A glutamate on one helix of the target, the NADH-dependent FMN reductase SfnE, stood out at this site because two loops of the starting nanobody met on it. The structures and binding effects described here all came from computation, and none was measured in a lab.

Target: MSTPLNVVALSGGTSRPSRTLALTEAILAELAEHLHIKPHLIELGEIARPLGSALWRSELPEAVEQQLRLVEKADLLVVTTPVYRGSFTGHFKHLFDLIGQDALVDTPVLLAATGGSERHALVLDHQLRPLFSFLQALTLPIGVFASQAEMADYRVSSAALAARIRLAAERAVPLFGAHHALRKSA

Starting nanobody: EVQLVESGGGLVQAGGSLRLFCAASGFSFRISQMAWLRQAPGKRREWVADINFDGNTNYADSVKDRFTISRDNAKNTVSLQMNSLKPEDTAIYFCARALNLWSDEPLENESDYAYWGQGTQVTVSS

The predicted pose of the binder on its target:
Amino acid sequence: MSTPLNVVALSGGTSRPSRTLALTEAILAELAEHLHIKPHLIELGEIARPLGSALWRSELPEAVEQQLRLVEKADLLVVTTPVYRGSFTGHFKHLFDLIGQDALVDTPVLLAATGGSERHALVLDHQLRPLFSFLQALTLPIGVFASQAEMADYRVSSAALAARIRLAAERAVPLFGAHHALRKSA
Amino acid sequence: EVQLVESGGGLVQAGGSLRLFCAASGFSFRISQMAWLRQAPGKRREWVADINFDGNTNYADSVKDRFTISRDNAKNTVSLQMNSLKPEDTAIYFCARALNLWSDEPLENESDYAYWGQGTQVTVSS
């Protein structure tokens, strides 16, 4: 049996409960249906203060440094941000400012975002994709945007959103060898 | 908000059986690691069994072959089938969600868990 994939998911939300966290967990759960994974979840809200007070990576407490190392070692990175002022959050950006410049080269990345309405859906392509393309990550062509209307009680409640999550997970499978794929009866 | 609600406890004769249920809400159940722990009077809370998101299970030696943990991802429930009950199994049984989504080892320590139910009483009479 091959070693399971390290799938690291970053939730950019800073509050509890969080639609961004709920979307992140739903994406992880769907990936687990298609790939042999070891899921890891990083909530930016849990590390925001020590992260935000650091100008340089050397200033990070060991616990936060370990989270950055998880991101750098991911076989697949899932990044989810709420839309703040038309873009990713400041803490989201700052984490990636501290990541090693070459650490995400060729790393598969699934892009995701939450927003108040569908008008922000292009944040995936206009804000997130350029950032990860600069880092030379292998961004998946299908990202997941979730509007507030598509989530009830901090859960995915829309069949259309669930279908987009499934499509994104399915499109991740070809990036990995057949020995990592789960065989599903249709 | 995370909620874990246990049910199915009660009084039972030694050698009998009970099935406990835990209804979960407020988090993505199907990717979570879940467990049952118990606390006997005057004792520390002890791990009983855990189940990973992919269905892999671990059991405390004291309950192995008598208890079965299972999950139903469609209903967001964790169950504990308890057979061949002994008076020593008398305790409050707690459903718990693990802190992490993945562990390479059994979740034997109380510090492995982030959320707890209020518990259900199981009393085994001789």

Counting sequentially along each chain, rather than by an antibody scheme, that glutamate was E25, contacted by binder S28 and R97. Nearby, binder I31, F53, L101 and W102 gathered around P39 on a target strand. Each round mutated the baseline, meaning the best nanobody so far.

## Round 1: S28->L/N109->D

The model suggested that S28->L/N109->D left affinity lower than before. In CDR1, S28 had hydrogen bonded to target E25 and rested against it, while N109 in CDR3 had no lasting contact. The variant could not be placed reliably. Trading a small hydroxyl side chain for leucine beside a carboxylate seemed the likelier cause, but neither mutation was tested alone.

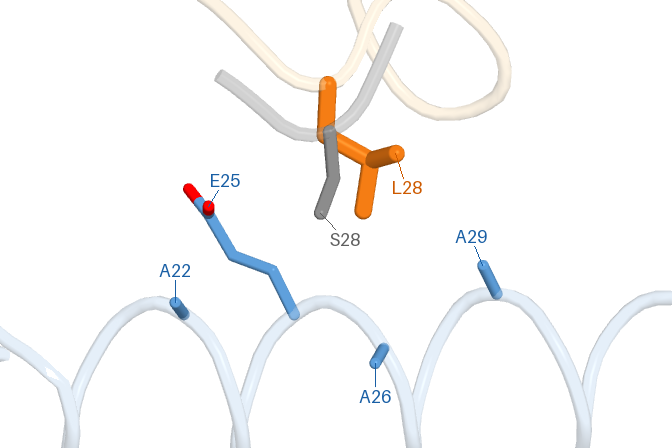
S28->L near target E25 and A29, with the old side chain gray, the new one orange and target residues blue. Each close-up shows one of several predicted models, with close polar atoms joined by dashes; a bond that most other predictions lack is treated as absent in the text.

## Round 2: R97->I

Swapping in R97->I was predicted to make a far weaker binder. This CDR3 arginine had formed a salt bridge with target E25, which uncharged isoleucine cannot do. No trustworthy pose emerged, plausibly because that charge pair had anchored the loop.

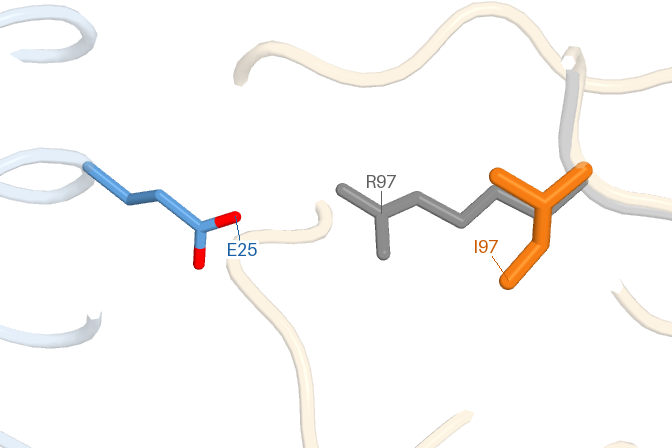
R97->I beside target E25, overlaid on the baseline pose.

## Round 3: Y115->T

The Y115->T variant was expected to bind much more weakly than the baseline. Y115 in CDR3 had hydrogen bonded to R16 on a target loop. Threonine also carries a hydroxyl, but probably could not reach as far, although the variant's placement was too uncertain to confirm this.

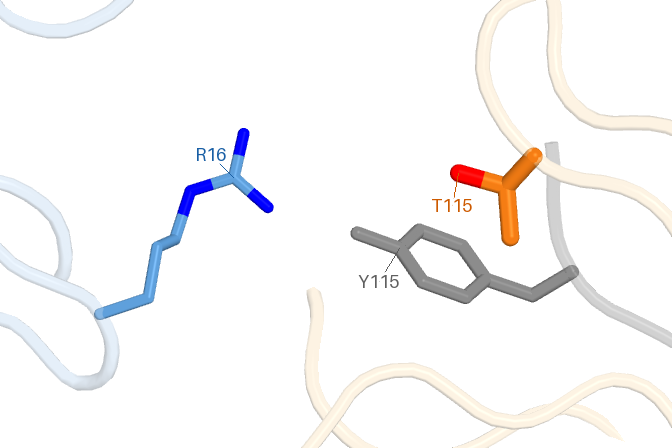
Y115->T beside target R16.

## Round 4: F27->Y/S28->M

Modeling suggested that, with F27->Y/S28->M, the binder lost a great deal of affinity. F27 in CDR1 had no persistent target contact, whereas methionine removed the serine that sat against target E25. No clear binding mode remained. Bulk at position 28 was again a suspect, but the added hydroxyl at 27 could have contributed.

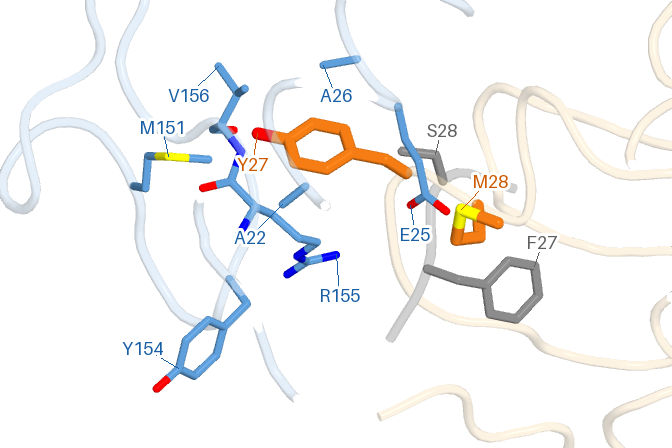
F27->Y/S28->M on the baseline pose, near target E25, A26 and V156.

## Round 5: F53->M

Against the target, F53->M performed better than the baseline in the predictions and was carried forward. The CDR2 phenylalanine had touched target A32, I37 and P39, and methionine kept only P39. However, binder R30 gained a hydrogen bond to the backbone of target A32, and binder D54 gained one to target H36. Removing the rigid ring may have let these neighbors settle closer.

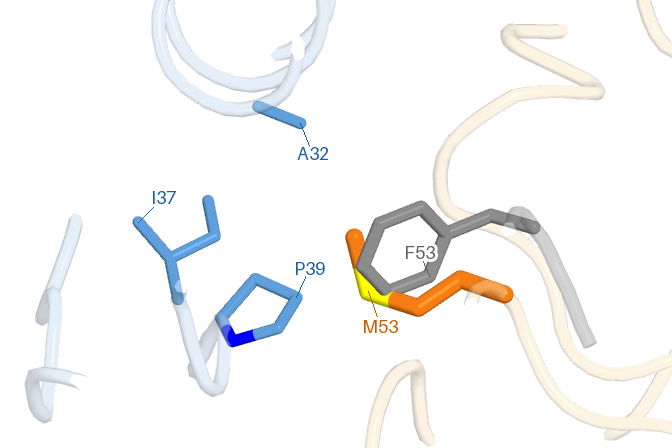
F53->M among target A32, I37 and P39.

## Round 6: M53->F/W102->D

What M53->F/W102->D did, basically, was cut predicted binding sharply. It undid the previous gain and removed a CDR3 tryptophan that lay across target K38, P39 and H40, leaving no dependable pose. Small, charged aspartate was presumably a poor substitute for that broad ring, though the two effects were not separated.

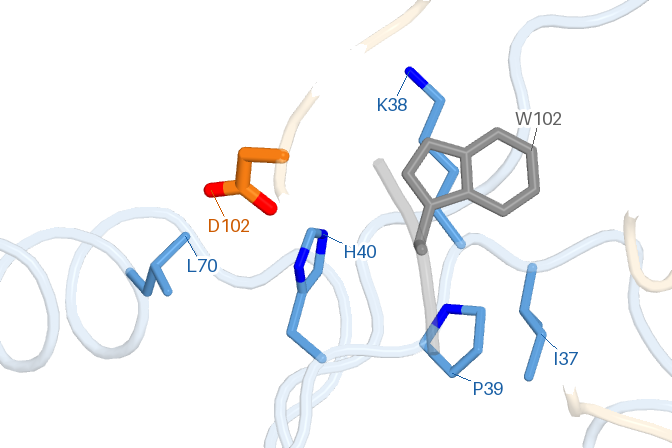
W102->D on the baseline pose, near target K38, P39 and H40.

## Round 7: Q33->L/M53->L

The model put affinity higher after Q33->L/M53->L, and this pair became the baseline. L53 kept the contact with target P39, and binder R30 picked up packing against target A29. Binder position 33 in CDR1 made no steady contact before or after. Leucine may have fitted better at 53, or helped shape the loops from 33, but neither mutation could take sole credit.

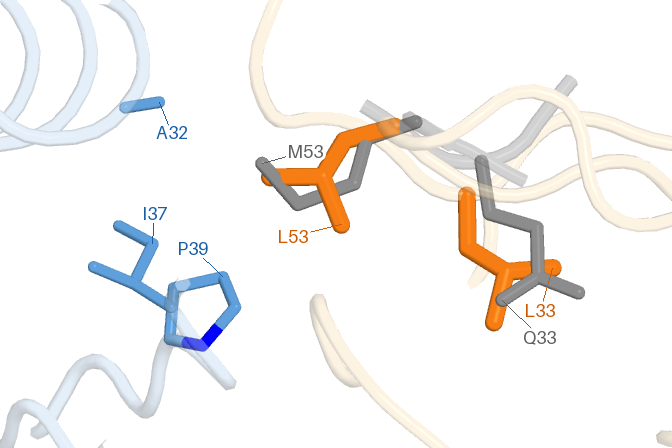
Q33->L/M53->L with target A32, I37 and P39.

## Round 8: D54->S/D104->L

Introducing D54->S/D104->L gave a much weaker binder in the calculations. D54 in CDR2 had hydrogen bonded to target H36, and D104 in CDR3 had formed a salt bridge with target K38. With both carboxylates gone, the model found no convincing arrangement, and either loss could have been responsible.

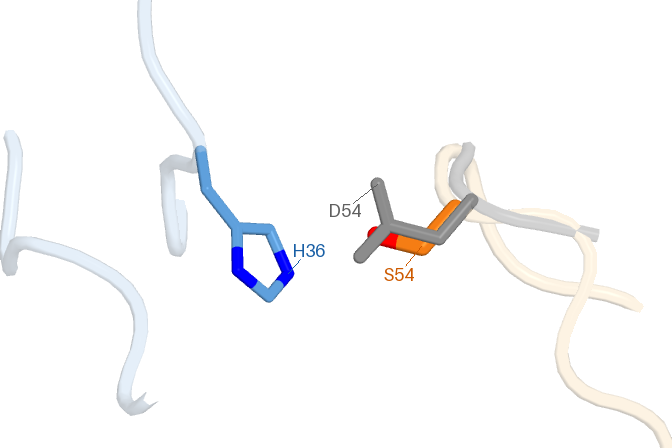
D54->S beside target H36, overlaid on the baseline pose.

## Round 9: F27->R

Predicted binding for F27->R fell far below the baseline. F27 had only grazed target E25, and the variant had no reliable pose, so contacts did not explain the drop. The aromatic ring may have supported the shape of CDR1.

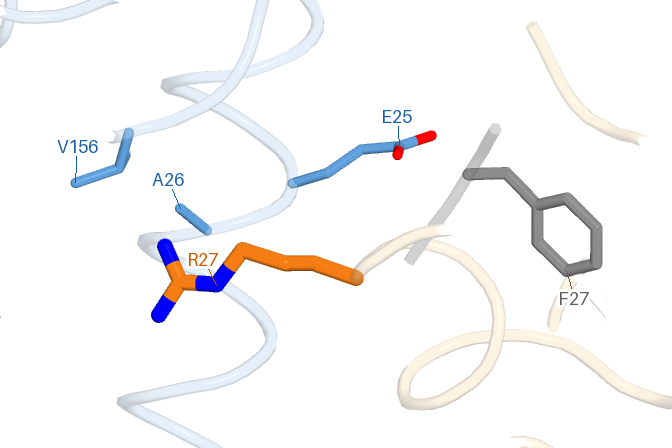
F27->R on the baseline pose, near target E25, A26 and V156.

## Round 10: L53->F/W102->L

With L53->F/W102->L, the binder lost much of its modeled affinity. L53 had rested on target P39, and W102 on target K38 and P39, but where their replacements sat was unresolved. Leucine at 102 kept hydrophobicity without a flat ring, which may have mattered, although the return of phenylalanine at 53 confounded the comparison.

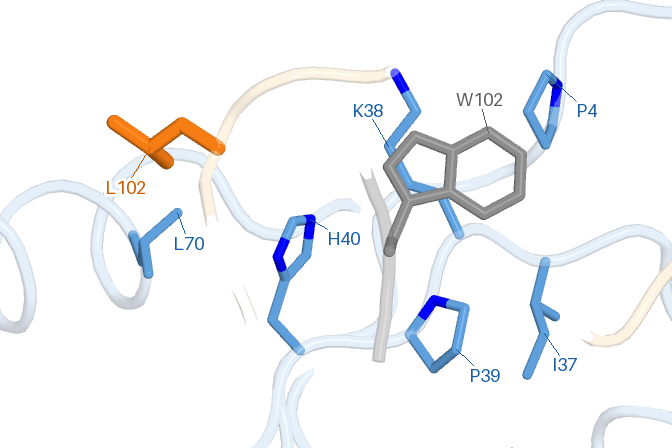
W102->L on the baseline pose, near target K38, P39 and L70.

## Round 11: N56->G/W102->L

The N56->G/W102->L variant performed far worse than the baseline in the model. N56 in CDR2 had no stable target contact, so suspicion fell on losing the tryptophan over target K38 and P39. Still, no pose was credible, and glycine might also have loosened CDR2.

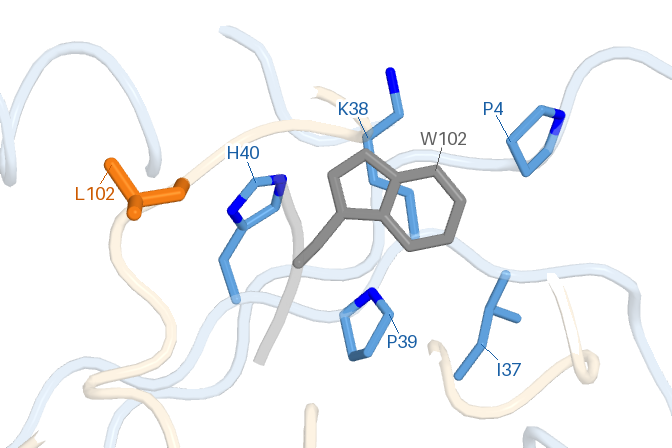
W102->L on the baseline pose, near target P4, K38 and P39.

## Round 12: R97->G

In essence, R97->G slashed predicted binding. It removed the salt bridge to target E25 and left the binder's placement uncertain. Since isoleucine and glycine, two very different residues, both fared badly, the missing arginine was the simplest explanation.

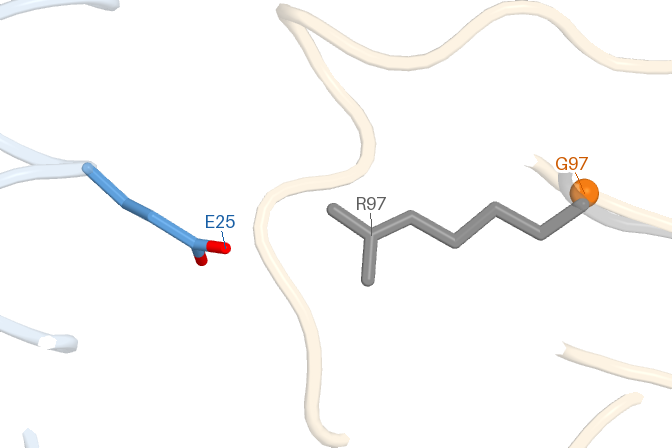
R97->G beside target E25, overlaid on the baseline pose.

## Round 13: S28->G/L53->F

The model indicated that S28->G/L53->F lowered affinity. G28 kept the backbone hydrogen bond to target E25 but lost serine's packing, while F53 reached target A32 as well as P39. Binder I31 traded target E25 for P39, and binder D54 lost its hydrogen bond to target H36. As in round 5, the ring seemed to gain local contact at its neighbors' expense, though glycine may have shared the blame.

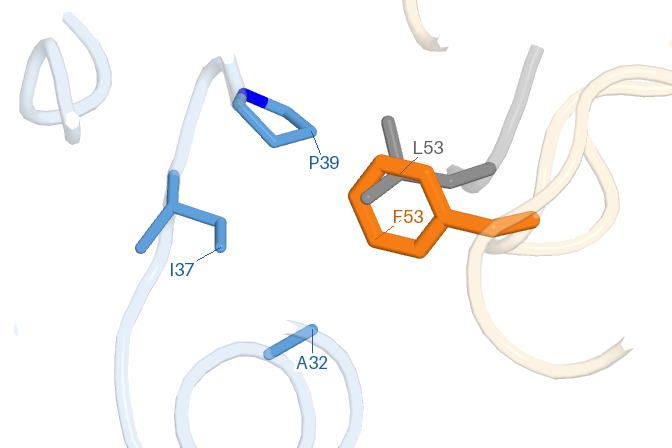
L53->F among target A32, I37 and P39.

## Round 14: W102->Y

Swapping in W102->Y was predicted to give about as good a binder, and the baseline kept its tryptophan. Tyrosine covered the same target residues, K38 and P39. That suggested an aromatic face mattered more here than tryptophan itself, which fits the tendency of such rings to stack on proline.

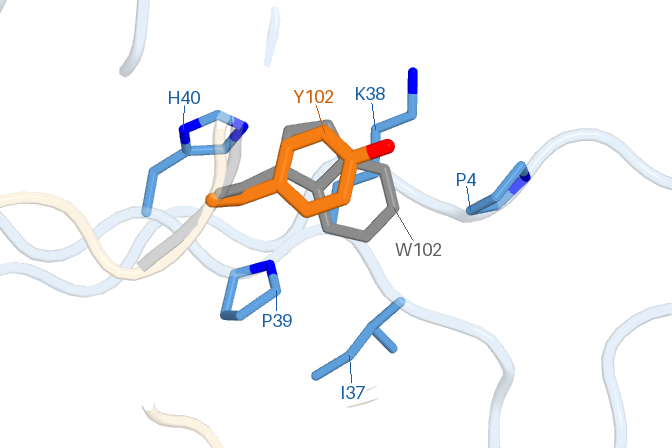
W102->Y near target K38, P39 and H40.

## Round 15: I31->W

The I31->W variant was expected to show far weaker binding than the baseline. I31 in CDR1 had nestled against E25, L28 and A29 on the target helix. Tryptophan was probably too large for that space, and no well-defined complex emerged.

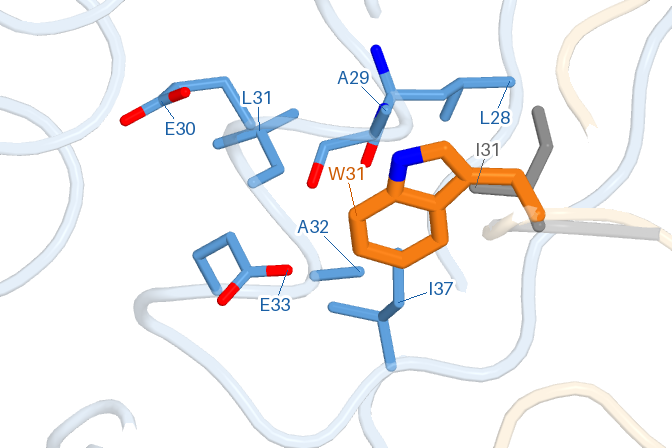
I31->W on the baseline pose, near target L28, A29 and A32.

## Round 16: N56->V

Modeling suggested that the binder roughly retained its affinity with N56->V, which was not carried forward. Neither side chain engaged the target consistently. This tolerance made W102->L the likelier culprit in round 11, although valine and glycine affect a backbone differently.

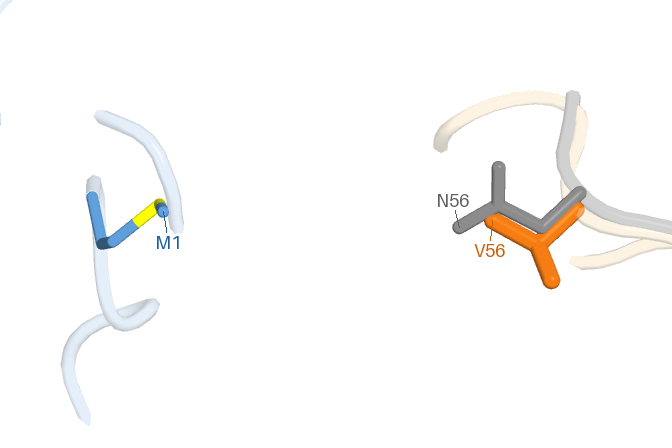
N56->V with target M1.

## The best design and what the target favored

The best design came from round 7 and differed from the start by Q33->L/F53->L. Its predicted binding was far better than the start's, with moderate confidence in the modeled interface.

Final nanobody: EVQLVESGGGLVQAGGSLRLFCAASGFSFRISLMAWLRQAPGKRREWVADINLDGNTNYADSVKDRFTISRDNAKNTVSLQMNSLKPEDTAIYFCARALNLWSDEPLENESDYAYWGQGTQVTVSS

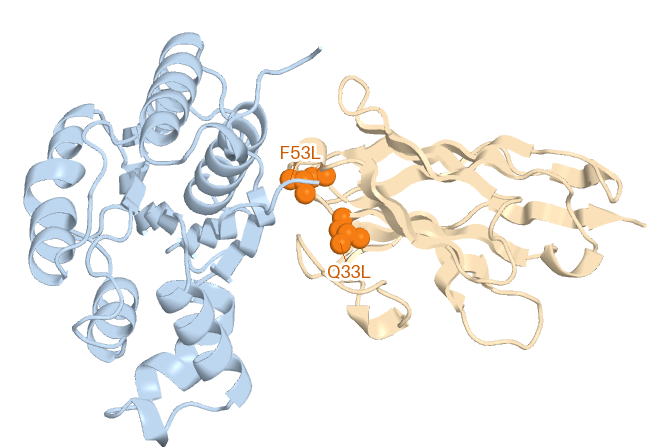
The final complex, with the target pale blue, the binder pale orange and the Q33->L/F53->L side chains as orange spheres.

Along the target helix, the predictions favored a binder with arginine at 97 and a small serine at 28, both facing target E25, and a compact hydrophobe such as isoleucine at 31. Binder R30 also paired with target E33, but was never mutated. Over target P39, they favored leucine or methionine at binder position 53 and tryptophan or tyrosine at 102.

Around that core, they favored keeping binder Y115 for target R16, and binder D54 and D104, tested only together, for target H36 and K38. The changes to avoid were tryptophan at 31, phenylalanine at 53, arginine in place of F27, removal of the polar partners above and, probably, bulk at 28 or a nonaromatic residue at 102.